# Side-chain changes in a minibinder against a FeoA domain protein

The target was a FeoA domain protein from Eubacteriales.

Target sequence: MPISFVTEGKSVKIKNIQMNEKMGKKIKEMGFNIGADVEVVKNDGASLILGIQGSRVAISRGMAQKIIVE

Starting minibinder sequence: MKLKLVKVERQIIPVFEEGEDGEELEIKLEGILYLYYVDENGEFAAKDPIIVSMVKYDEKKEEAVYKKLDKELRKERKKVAKEHGLKLENQ

All structures and binding changes described here are computational predictions, not experimental observations.

## The binder's first two strands and their connecting loop

The first mutant carried E24P, in a binder loop. The starting design, serving as the parent sequence, could not be placed reliably on the target, so E24 had no assignable partners. With E24P in place, the binder was predicted to bind worse, and the change was dropped. The mutant had no reliable placement either, leaving both the lost charge and a stiffened loop as possible causes.

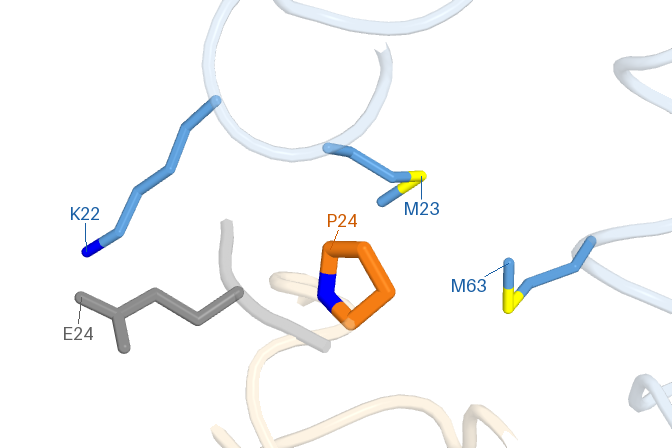
The binder's E24P change, with the old side chain in gray, the new one in orange, and target residues K22, M23 and M63 in blue. In every panel, a dashed line is a polar contact in that particular model; the text follows the consensus of the predictions, so the two can differ.

E18K reversed a charge on the binder's first strand, where the glutamate's contacts were likewise unknown. In this binder, the change was predicted to reduce binding and was not kept. The position may prefer an acid, although no trustworthy complex emerged to show why.

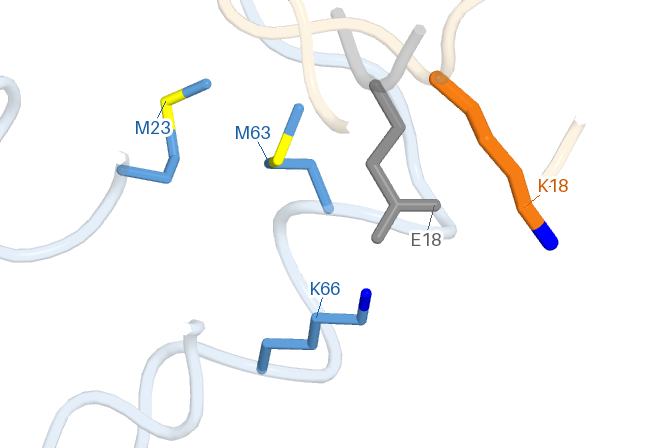
E18K on the binder, with target M23, M63 and K66.

L25A trimmed a second-strand leucine, also without defined partners, to a methyl group. The mutant was predicted to underperform the parent sequence, which stayed. Its placement was uncertain, but the loss of hydrophobic surface was a reasonable suspect.

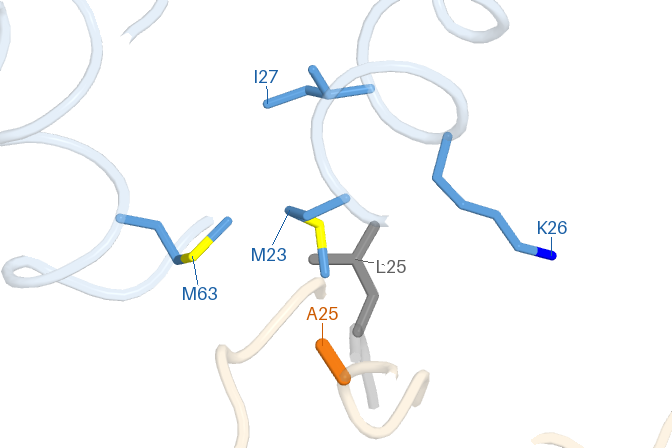
L25A on the binder, with target M23, K26, I27 and M63.

Q11M and E30P came together, on the binder's first and second strands, with no contacts established for either original residue. With both in place, modelled binding was worse, and the pair was discarded. The complex remained unresolved. Proline lacks the amide hydrogen used in strand pairing and may have disturbed the sheet, but its effect could not be separated from the methionine's.

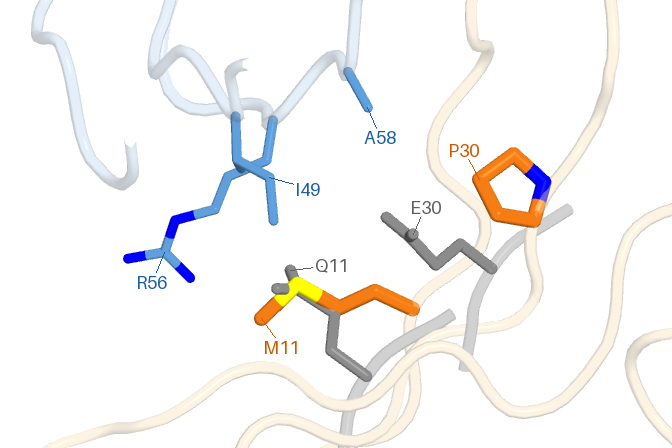
Q11M and E30P on the binder, with target I49, R56 and A58.

E17W and E23F put aromatic rings in place of binder glutamates in the first strand and the loop, neither with known partners. Together they reduced predicted binding and were left behind. No dependable structure explained the result or distinguished the two changes.

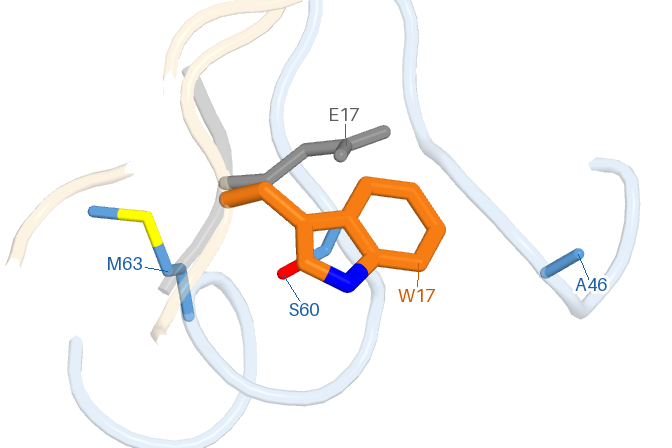
E17W on the binder, with target A46, S60 and M63.

I32L exchanged a second-strand isoleucine, its contacts undefined, for its isomer. The mutant roughly matched the parent sequence in predicted binding and was not adopted. Its position on the target stayed uncertain, and moving the branch point of the side chain seemed to matter little.

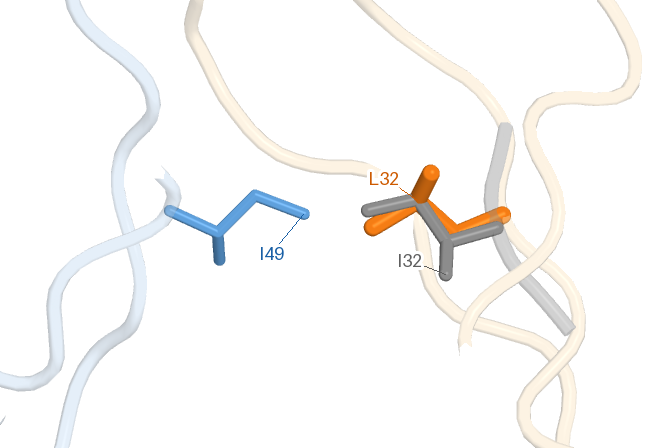
I32L on the binder, beside target I49.

E24V returned to the binder's loop glutamate, still without assigned contacts. With valine there, the binder was expected to bind worse, so the starting sequence remained the parent. There was again no reliable complex, but both valine and proline removed a carboxylate, suggesting that the charge mattered.

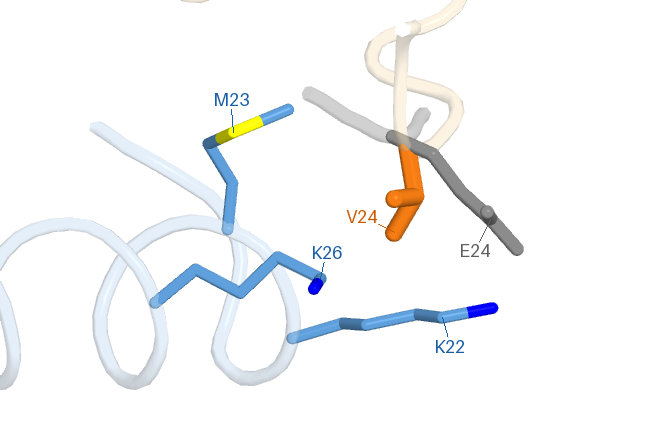
E24V on the binder, with target K22, M23 and K26.

## The target's sheet around K42, I49 and R56

Y34W enlarged an aromatic residue on the binder's second strand, where the tyrosine had no established partners. The change boosted predicted binding, and this mutant became the parent sequence. The binder now took up a well-defined position, with W34 lying against target V41, K42, I49 and R56. The broad indole probably suited this patch because it could cover both the hydrophobic residues and the aliphatic stems of the basic ones.

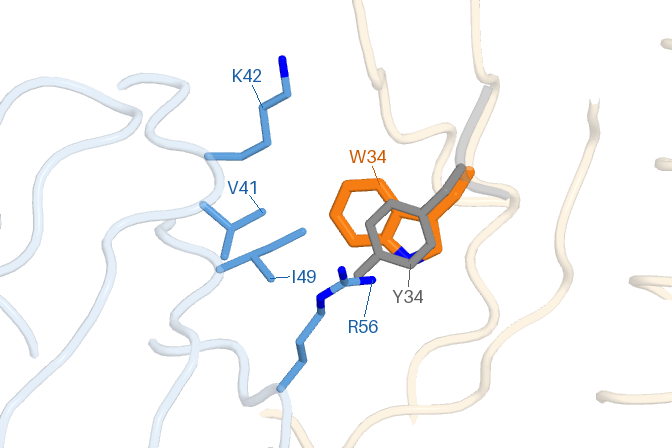
Y34W on the binder, with target V41, K42, I49 and R56.

K47L altered the binder's third strand, where the lysine made a backbone hydrogen bond to target K42 and held its positive charge near target R56. The mutant was predicted to outperform the parent sequence and replaced it. L47 preserved the hydrogen bond and added no new contact, so the likely benefit was relief of the repulsion from the arginine.

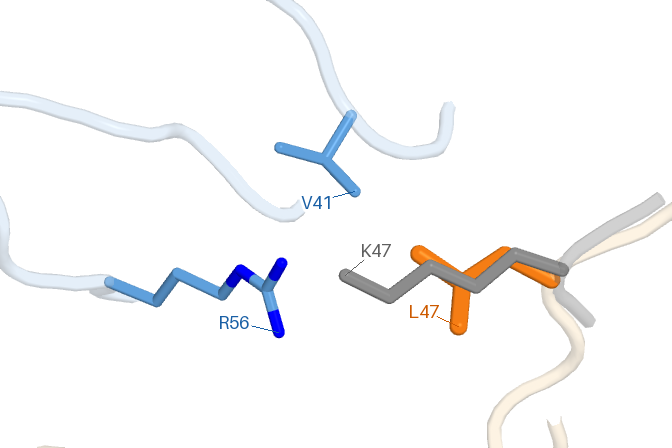
K47L on the binder, with target V41 and R56.

I13V and Y36A shortened two binder side chains at once. I13, on the first strand, rested against target R56 and V57, while Y36, on the second, only grazed R56. With both changes in place, the binder was predicted to bind far worse, and neither was kept. It also lost its defined placement. Thinner packing around the arginine could account for this, though neither change was tested alone.

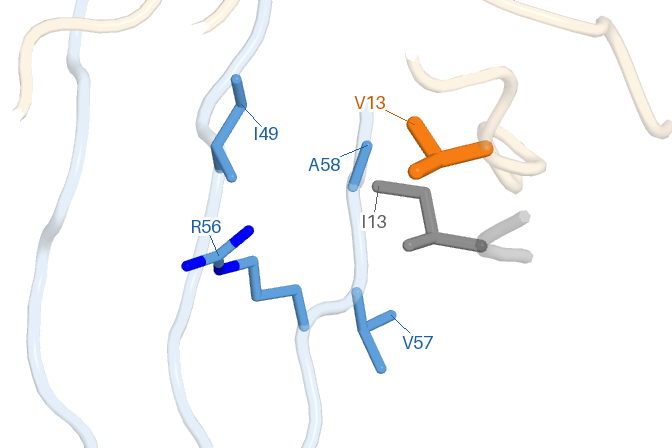
I13V on the binder, with target I49, R56, V57 and A58.

P49Y replaced a third-strand proline that sat against target K42. In this binder, it left predicted binding about the same, and the proline stayed. The tyrosine reached both K42 and I49 of the target, but the salt bridge from binder D48 to target K42 disappeared. The added packing and the lost ion pair may have cancelled out.

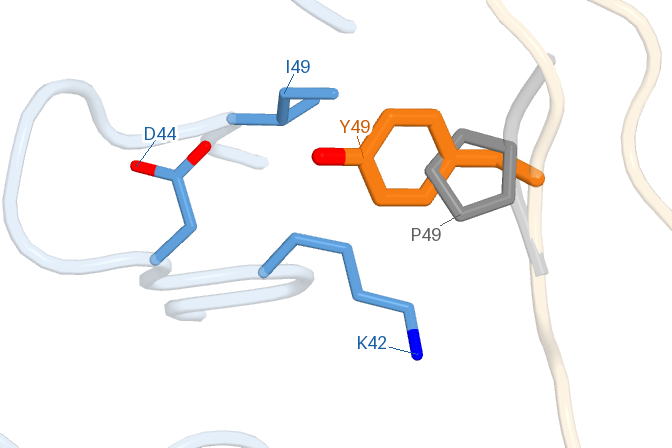
P49Y on the binder, with target K42, D44 and I49.

I32E introduced an acid on the binder's second strand, where the isoleucine just brushed target I49. In the prediction, the mutant fell far below the parent sequence and was discarded. It could no longer be placed with confidence. Since leucine had been tolerated earlier, the likely problem was a charge in hydrophobic surroundings, either at the interface or within the binder's own fold.

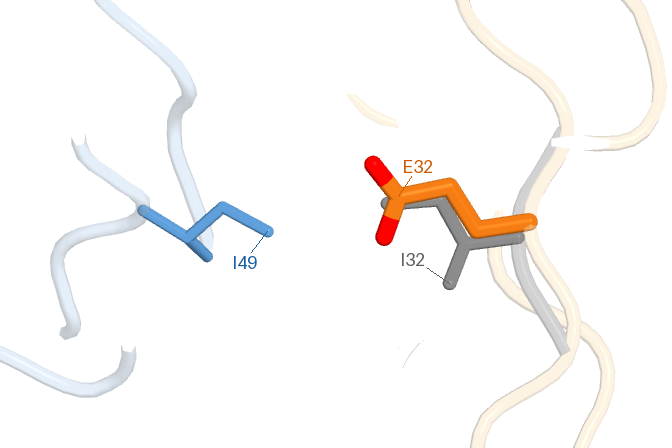
I32E on the binder, beside target I49.

## The strand pairing and its neighbouring side chains

F16L changed a first-strand residue whose ring lay against target M30 and I59, and whose backbone was hydrogen-bonded to that of target A58 and S60. With leucine in place, the binder was predicted to bind better, and the change was carried forward. L16 kept those contacts and also reached target I27 and V57.

Elsewhere, binder Q11 gained a hydrogen bond to target R56 and binder P14 settled against target M30, while binder E17 lost its packing with target S60. The smaller, branched side chain probably fitted this hydrophobic surface better than a flat ring, letting the strand adjust without giving up its backbone pairing.

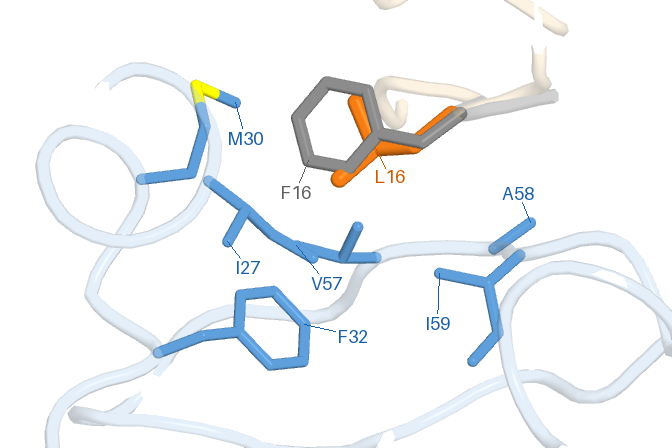
F16L on the binder, with target I27, M30, F32, V57, A58 and I59.

I13W put a bulky ring on the same binder strand, where the isoleucine now touched target R56, V57 and A58. The change sharply reduced predicted binding and was rejected. No reliable complex remained. Tryptophan may have been too large to sit so close to the paired backbones without pushing them apart.

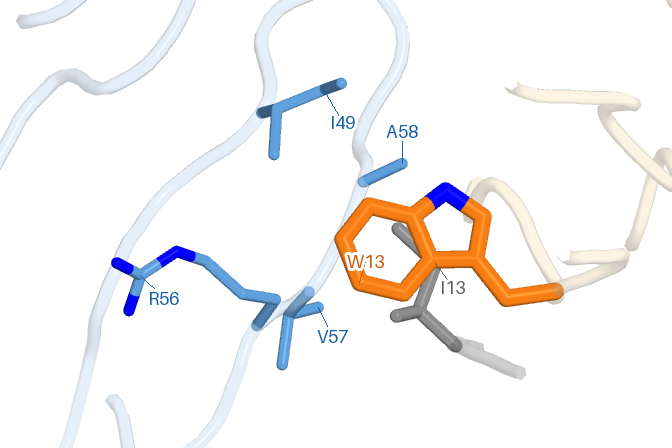
I13W on the binder, with target I49, R56, V57 and A58.

W34H replaced the binder tryptophan that covered target V41, K42, I49 and R56. The mutant was predicted to underperform the parent sequence by a wide margin, so W34 stayed. With histidine, as with the original tyrosine, the binder had no settled position. Taken together, these residues suggested that the patch needed a large, mostly nonpolar face, and that aromaticity alone was insufficient.

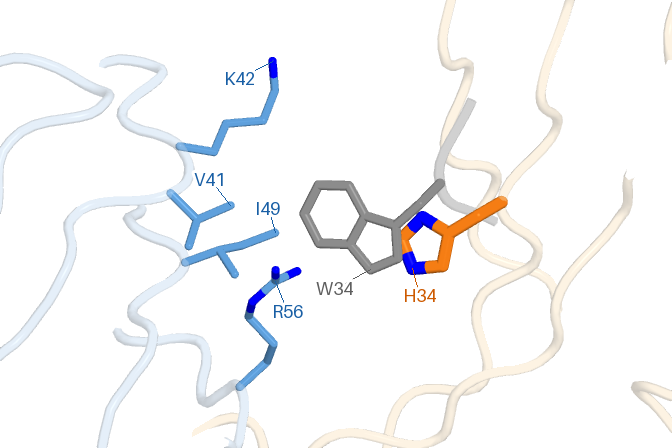
W34H on the binder, with target V41, K42, I49 and R56.

## The target's helices and the binder's third strand

L25E and L47W changed separate parts of the interface. Binder L25 leaned on the target's helical residues K26 and M63, and binder L47 made its backbone hydrogen bond to target K42. With the pair in place, computed binding was far worse, and both leucines were retained.

The new contacts looked attractive on their own. E25 formed a hydrogen bond to target N20 and a salt bridge to K66, and touched M23 and M63. W47 kept the backbone bond and added packing against target V41 and R56. However, position 25 no longer touched target K26, and binder E23 lost its backbone hydrogen bond to target N20. These shifts did not readily explain so large a drop. Partly burying a carboxylate may have been costly, but the tryptophan could also have been responsible.

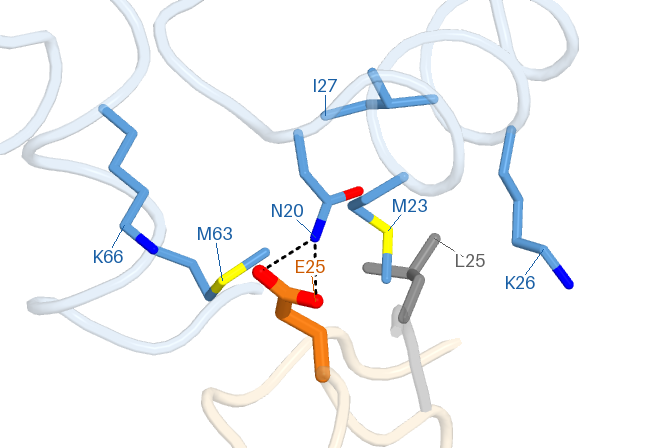
L25E on the binder, with target N20, M23, K26, I27, M63 and K66.

K56D reversed the charge of a lysine on the binder's third strand that had no persistent contact with the target. In this binder, it greatly reduced predicted binding and was dropped. The aspartate made no lasting contact either, yet the interface shifted. Binder L16 lost its backbone bond to target S60, binder I13 came off target V57, and binder E18 came off target M63. New packing appeared from binder L16 to target M63 and from binder L25 to target I27. The effect was presumably indirect, perhaps because aspartate is a poor strand former and altered the binder's sheet.

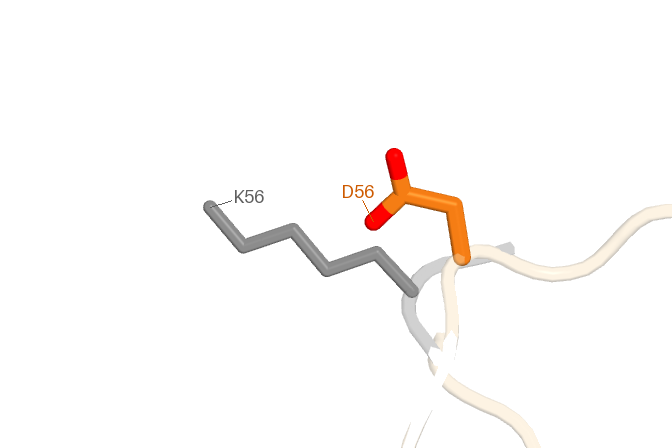
K56D on the binder, with no target residue near enough to be drawn.

L25M put a longer, more flexible hydrophobic side chain where the binder's leucine met target K26 and M63. The mutant roughly matched the parent sequence in modelled binding, and leucine stayed. Methionine kept both partners and extended to target I27. Alongside the alanine and glutamate mutants, this was consistent with a site that wanted a sizeable nonpolar residue without being particular about its shape.

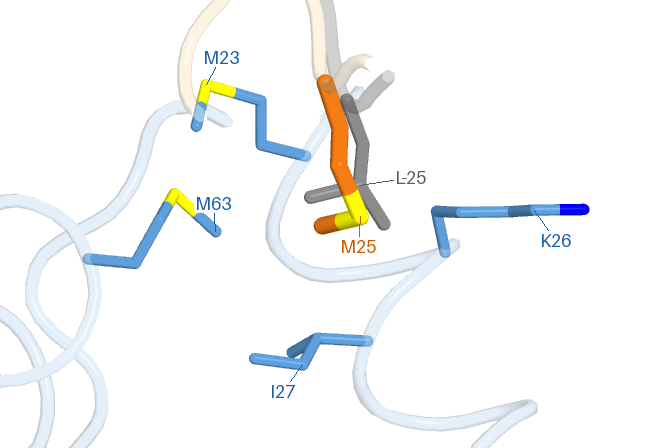
L25M on the binder, with target M23, K26, I27 and M63.

E30M and I51K were made together. Binder E30, on the second strand, made only glancing contact with target I49 and A58, and binder I51, on the third, had no consistent partner. With both changes in place, the binder was predicted to bind better, and the mutant became the parent sequence.

K51 formed a salt bridge with target D44 and a hydrogen bond to target S47, whereas the new methionine merely skimmed target A58. Binder Q11 lost its hydrogen bond to target R56, and binder I13 its contact with target V57. The lysine's polar contacts offered a plausible explanation, but removing an acid from the edge of the interface may also have helped, and the effects were not separated.

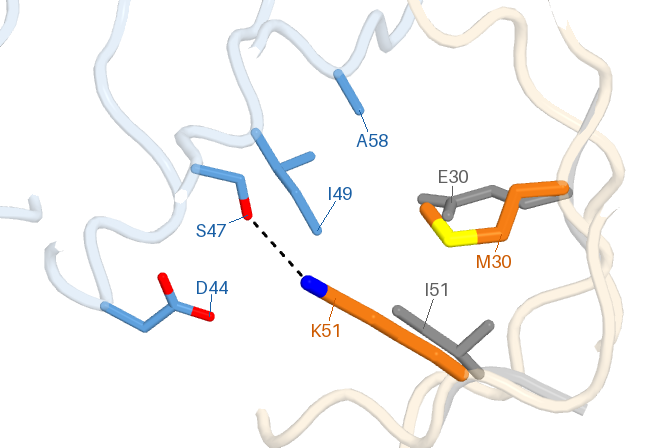
I51K and E30M on the binder, with target D44, S47, I49 and A58.

## The whole interface

That mutant was the best design overall. It carried F16L, E30M, Y34W, K47L and I51K, had a confidently modelled interface, and was predicted to bind far better than the start.

Final sequence: MKLKLVKVERQIIPVLEEGEDGEELEIKLMGILWLYYVDENGEFAALDPIKVSMVKYDEKKEEAVYKKLDKELRKERKKVAKEHGLKLENQ

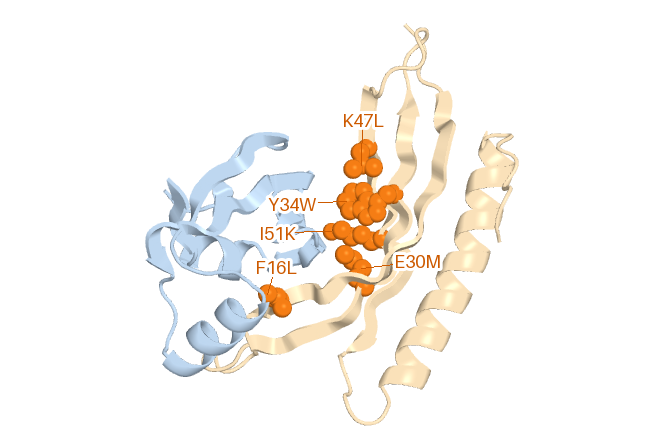
The final complex, with the target in pale blue, the binder in pale orange, and side chains that differ from the start as orange spheres.

The predictions favored a binder that paired its first strand with the target's backbone, through binder P14 and L16 and target A58 and S60. Around that pairing, they favored hydrophobic side chains sized to each site: leucine over phenylalanine at binder position 16, isoleucine at 13 beside target R56, and leucine or methionine at 25 against the target's helices. At position 34 they clearly preferred tryptophan, spread across target V41, K42, I49 and R56.

They also favored complementary charges. In the final model, binder E18 formed a salt bridge with target K66 and binder E24 with target K22, which may explain the earlier losses at those positions. Binder D48 paired with target K42, binder K51 paired with target D44, and binder E23 hydrogen-bonded to target N20. Near target R56, neutral leucine was preferred to lysine at binder position 47.

The predictions argued against removing the binder's acids at 18 and 24, shrinking 25 or 34, crowding 13 with tryptophan, or placing an acid at 32 or 56, even though those last two positions had little or no contact with the target.